# Side-chain replacements in a minibinder for RimI

The starting design is a 79-residue minibinder that rests two helices and a C-terminal tail against its target, ribosomal protein S18 acetylase RimI.

Target: MPVDFTLRPAQREDALCISGLATQVFLDTYATDGMRSDLAEEALSVYAPEQFHQRLEDPHRSLLLAERNGHLLGFAEIAGNTRPPLAGLADGMELVRLYVQRHAHRQGVGQALLQQVEERLQASDRPCLWLAVWAQNHRAQAFYQAQGYVCAGSTAYEFGGNAYANQVFCKRW

Starting design: RRRRLEPPTGDELRELVRFFFKNLKRMLRDLPEDVTEAEFAEYLRRNFPERFTPPEVKVLYEFLEGYRSGGRRHIRNVV

On binder helix 1, L13, V17, F20 and F21 lie against target strand residues between A156 and Q167. On helix 3, F63 covers target S154, T155 and A156. In the tail, R73 forms a salt bridge with target E94, while N77, V78 and V79 settle around target L98, Y99 and Y144.

All structures and binding outcomes here are computed predictions, not measurements. Each design modifies the incumbent, the best design so far, and is compared with it.

## Design 1

What would you expect G to V at position 10, F to S at 63 and H to R at 74 to do to binding?

Prediction: Probably weaken it greatly. The variant has no reliable placement. Serine cannot replace the ring that covers target S154 to A156, a plausible cause, though the other replacements may contribute.

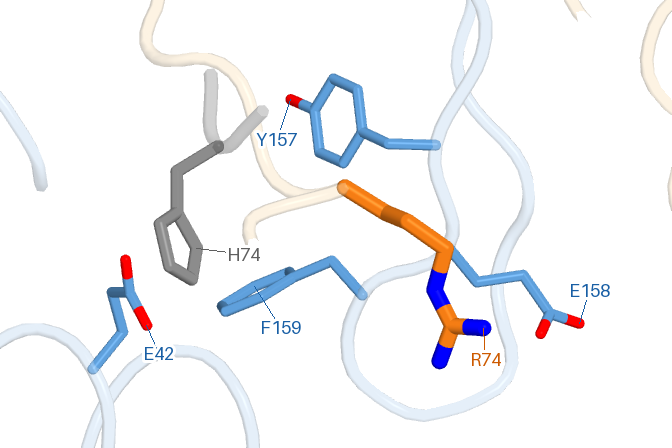
H to R at 74, overlaid on the earlier pose, with the old side chain gray, the new orange, and target E42, Y157, E158 and F159 blue. Only one of the repeated predictions is pictured each time, with dashes for its possible hydrogen bonds; a bond that most other predictions lack is treated as absent in the text.

## Design 2

Does L to N at position 13 make the association less stable?

Prediction: Yes, it is expected to be less stable. Leucine rests against target Q167, whereas with asparagine the binder's placement is uncertain. A polar amide may supply less packing or support helix 1 less well.

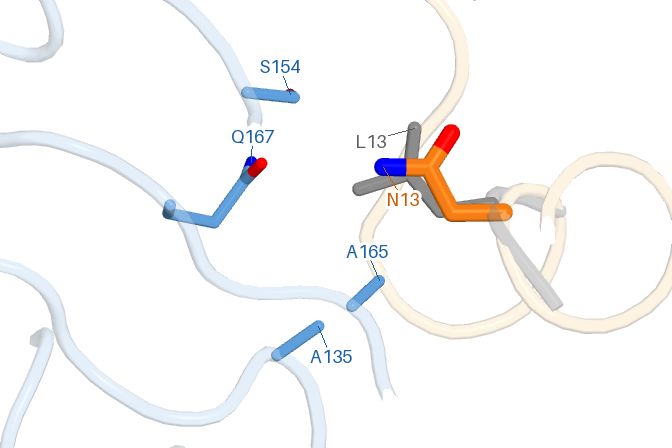
L to N at 13, with target A135, S154, A165 and Q167.

## Design 3

Would V to L at position 17 hurt the binder's grip?

Prediction: Yes, the modelled grip is much weaker. Valine fits against target A156, A163 and Y164, and leucine yields no dependable arrangement. The longer side chain may crowd the space between helix and strands.

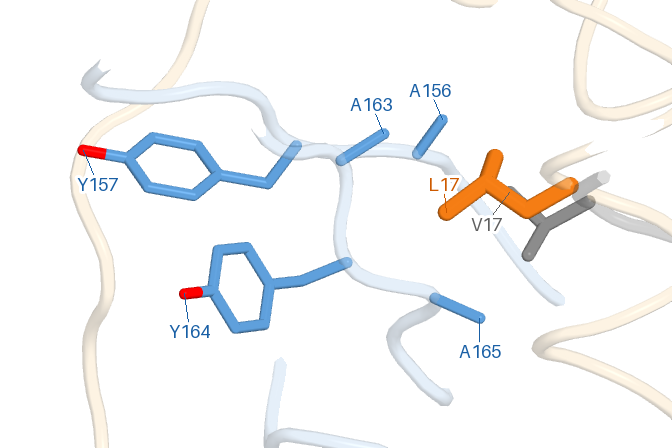
V to L at 17, with target A156, A163 and Y164.

## Design 4

Does E to P at position 65 impair binding?

Prediction: Yes, predicted binding is severely impaired. The glutamate has no lasting target contact, yet proline leaves the complex unresolved. Lacking a backbone amide hydrogen, proline probably disrupts helix 3, which carries binder E62 and F63.

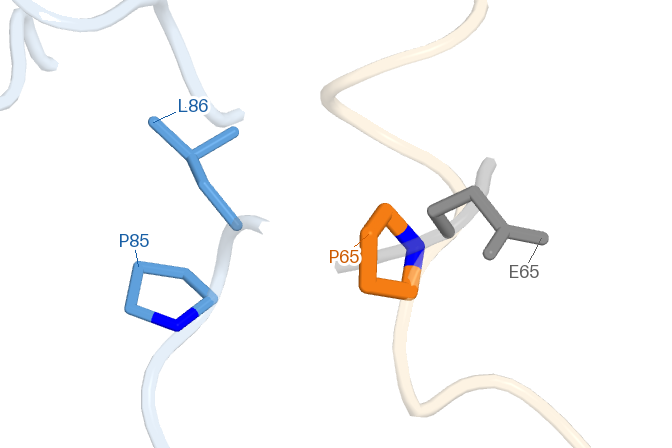
E to P at 65, overlaid on the earlier pose, with target P85 and L86.

## Design 5

What does V to F at position 17 do to affinity?

Prediction: It sharply reduces computed affinity. Valine's fit against target A156, A163 and Y164 gives way to an uncertain placement. Phenylalanine is also hydrophobic, so bulk is the likelier problem.

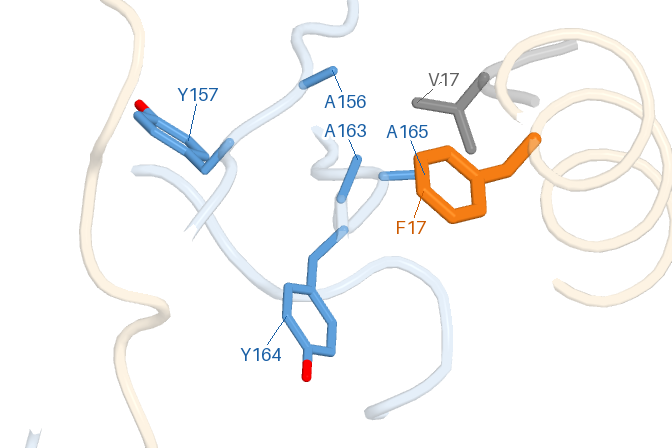
V to F at 17, with target A156, A163 and Y164.

## Design 6

What would you expect H to N at position 74 to do to binding, if anything?

Prediction: Probably nothing, and the incumbent stays. Histidine only grazes target E42, Y157 and F159, so there seems little to lose. Asparagine makes no persistent contact, while neighbouring binder I75 now meets target F159.

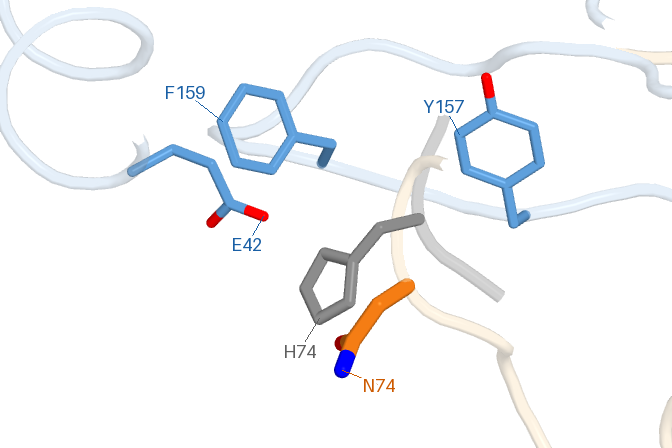
H to N at 74, with target E42, Y157 and F159.

## Design 7

Does V to M at position 17 make the association less stable?

Prediction: Yes, modelled stability falls steeply. No trustworthy arrangement replaces valine's contacts with target A156, A163 and Y164. Even a flexible side chain fares badly, suggesting little room beyond valine's size.

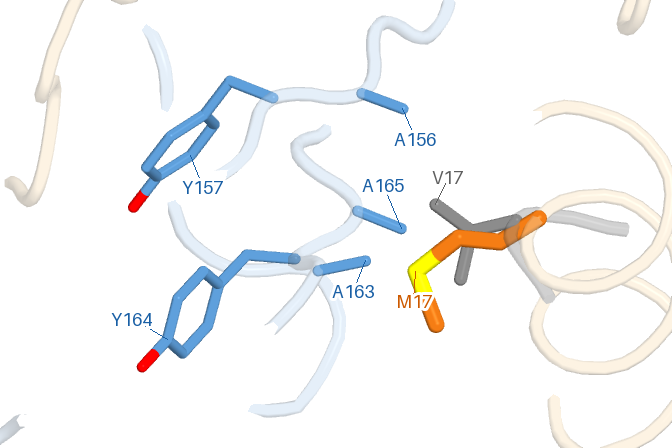
V to M at 17, with target A156, A163 and Y164.

## Design 8

Would F to L at position 63 with I to F at 75 hurt the grip?

Prediction: Yes, it is expected to weaken greatly. In the incumbent, F63 covers target S154 to A156 and I75 brushes target Y30 and Y157. The variant cannot be placed reliably, and neither replacement can be blamed alone.

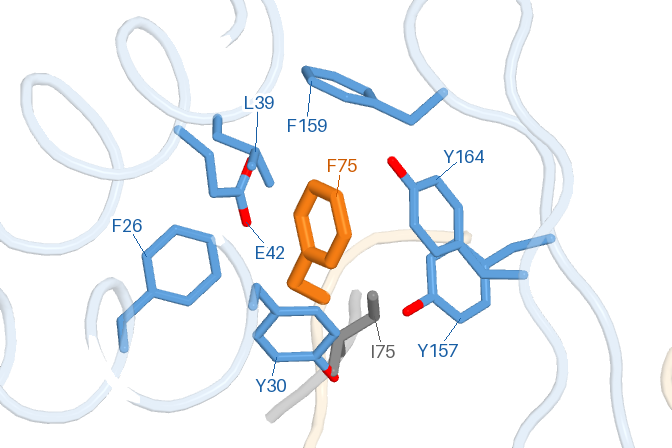
I to F at 75, with target F26, Y30 and Y157.

## Design 9

Does I to Y at position 75 impair binding?

Prediction: No, it improves predicted binding. Where isoleucine hardly reaches the target, tyrosine lies against target P85, W130, A132, T155 and Y157, and its backbone hydrogen-bonds to N166. The broad ring plausibly fills a partly aromatic pocket. Binder R73 also gains contact with target T82, and binder H74 with target V46 and R97. Y75 is carried forward.

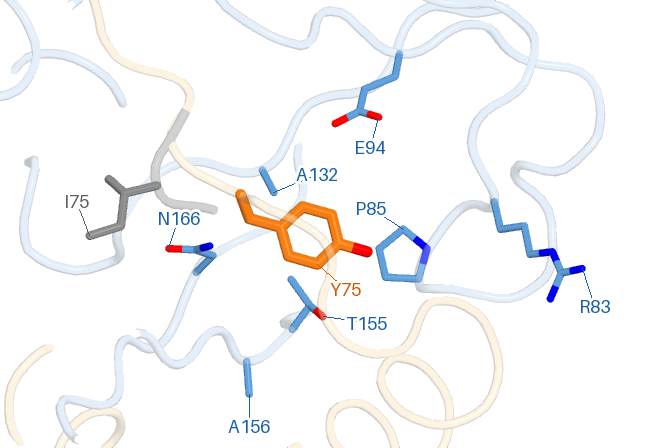
I to Y at 75, the old binder overlaid on the new pose, with target P85, A132, T155 and N166.

## Design 10

What does R to Q at position 14 do to affinity?

Prediction: It leaves computed affinity about the same. A hydrogen bond to target Q136 gives way to one with the backbone of target A163, apparently an even trade. The incumbent keeps arginine.

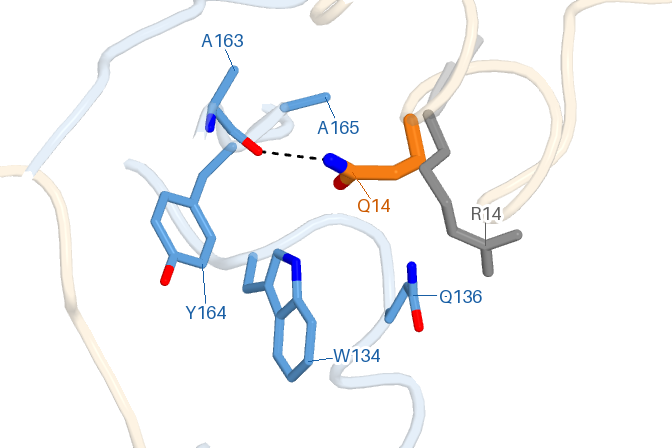
R to Q at 14, with target Q136 and A163.

## Design 11

What would you expect R to D at position 14 and S to R at 69 to do to binding?

Prediction: Probably strengthen it. Aspartate keeps the hydrogen bond to target Q136, which binder D11 now also engages. Arginine gives up serine's bond to the target P84 backbone but stretches along P85, L86 and A87, a nonpolar loop segment that may suit its long stem. The tail loses hydrogen bonds to target Y164 and A132. The replacements' effects cannot be separated, and both are carried forward.

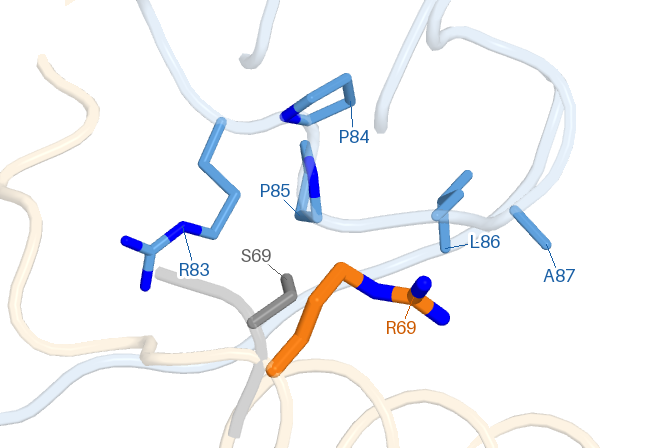
S to R at 69, with target R83 through A87.

## Design 12

Do G to A at position 10, D to Q at 14 and V to A at 17 make the association less stable?

Prediction: No, the modelled association becomes far more stable. Binder A10 rests on target A135, which glycine only skims. Q14 leaves target Q136 to hydrogen-bond with the backbone of A163 and A165. A17 keeps only target A165 among valine's partners, and binder L13 parts from target Q167.

Alanine favors helices, and its small size may let helix 1 sit more comfortably on the strands, though no replacement earns the credit alone. All three enter the incumbent.

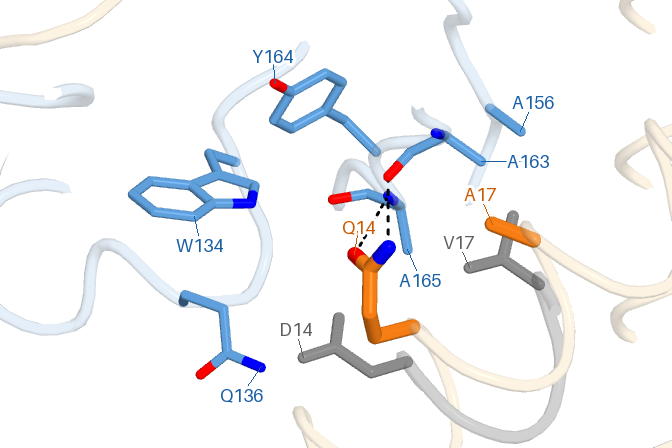
V to A at 17 and D to Q at 14, with target Q136, A163 and A165.

## Design 13

Would E to D at position 62, E to I at 65 and G to Y at 66 hurt the grip?

Prediction: Yes, predicted binding is much weaker. The shorter aspartate touches target L86 but loses glutamate's hydrogen bond to the S154 backbone. Isoleucine finds no stable partner. Tyrosine covers target R83 to P85, a loop that glycine scarcely reaches, while binder R69 loses target A87. The added ring may unsettle its neighbours, but the cause is not isolated.

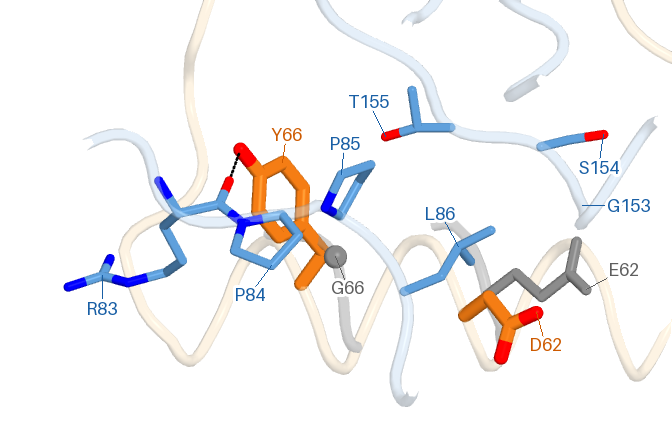
E to D at 62 and G to Y at 66, with target R83 through L86 and S154.

## Design 14

Do F to Q at position 63 and Y to V at 75 impair binding?

Prediction: Yes, computed binding suffers badly. Glutamine retains target T155 and A156 but loses S154. Valine makes only glancing contacts where tyrosine nestles against target W130, A132, T155 and Y157. Losing either ring could account for the drop.

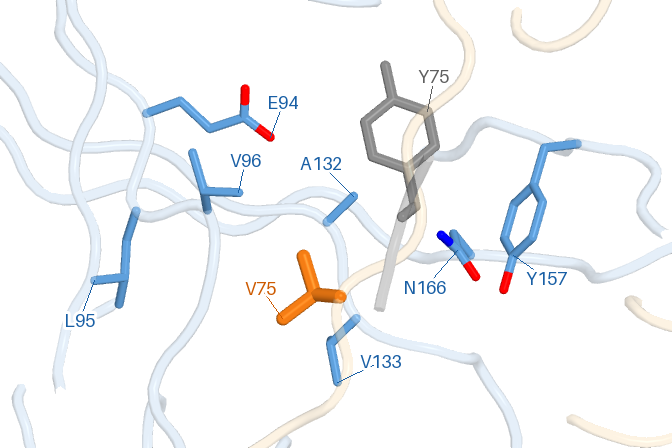
Y to V at 75, with target V96, A132, Y157 and N166.

## Design 15

What does E to V at position 62 do to affinity?

Prediction: It reduces expected affinity. Valine merely brushes target L86 and S154, and its side chain cannot make glutamate's hydrogen bond to the S154 backbone. That loss seems to outweigh contacts gained in the tail.

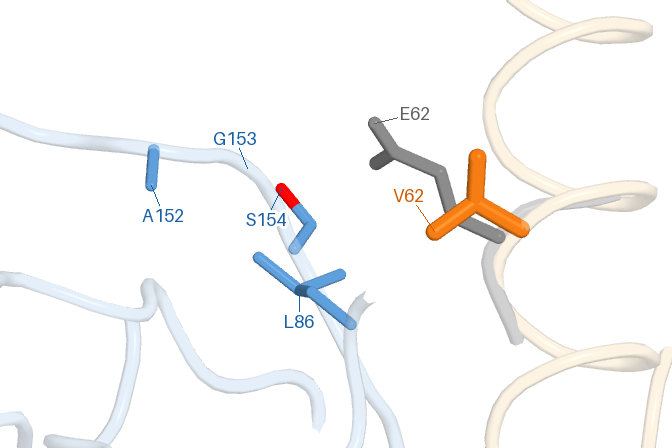
E to V at 62, with target L86 and S154.

## Design 16

What would you expect F to N at position 21 and V to N at 78 to do to binding?

Prediction: Probably weaken it greatly. Binder N21 hydrogen-bonds to the target G161 backbone but loses the ring's contact with A156 to E158. Binder N78 hydrogen-bonds to target T29 but loses V25. The tail's salt bridges to target E42 and E94 also disappear. Together, the new polar bonds appear poor compensation for hydrophobic packing.

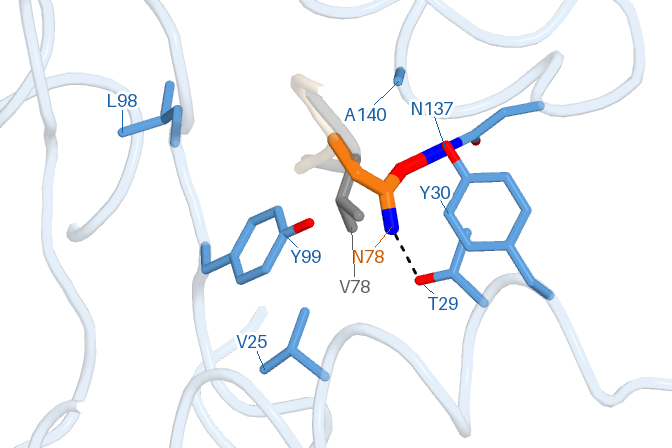
V to N at 78, with target V25, T29 and Y99.

## Design 17

Do H to R at position 74 and Y to L at 75 make the association less stable?

Prediction: Yes, modelled stability falls. Arginine forms a salt bridge with target E42 but loses histidine's contacts with V46, R97 and Y157. Leucine lies toward target F26, Y30 and Y164, leaving W130, A132 and T155. Vacating that pocket may be costly, though either replacement could contribute.

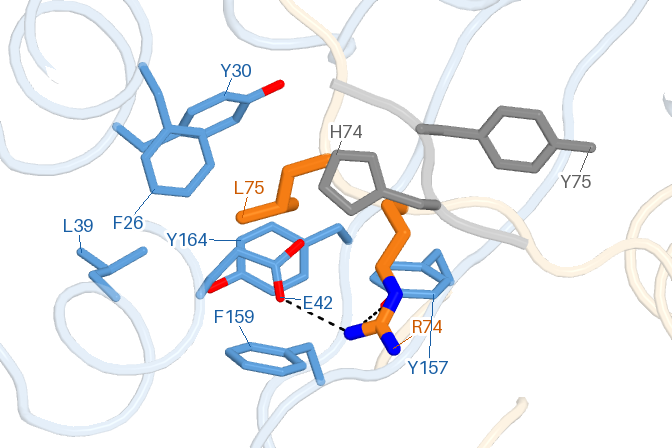
Y to L at 75 and H to R at 74, with target F26, Y30, E42 and Y164.

## What RimI wants from a binder

The overall best is design 12, predicted to bind far better than the start. It differs by A10, Q14, A17, R69 and Y75.

Final design: RRRRLEPPTADELQELARFFFKNLKRMLRDLPEDVTEAEFAEYLRRNFPERFTPPEVKVLYEFLEGYRRGGRRHYRNVV

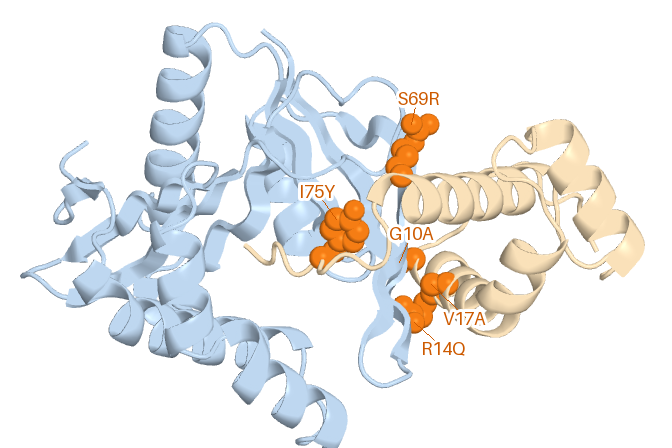
The final complex, with the target pale blue, the binder pale orange and side chains that differ from the start as orange spheres.

In the binder's tail, the predictions favor tyrosine at 75, against target W130, A132, T155 and Y157. Around it, the best design pairs R72, R73 and R76 with target E158, E94 and E42 respectively. Binder N77 and V79 hydrogen-bond to the target backbone at L98, while V78 supplies nonpolar packing.

On helix 1, they favor small residues at 10 and 17 combined with a hydrogen-bonding glutamine at 14, with L13 and F21 retained. On helix 3, they favor glutamate at 62 reaching the target backbone, phenylalanine at 63 over the strand, and arginine at 69 along the loop. Support for positions 10, 21, 63, 69 and 78 comes only from contacts and combined replacements.

The predictions argue against side chains larger than valine at 17, proline within helix 3, and trading well-seated hydrophobic groups for small polar ones.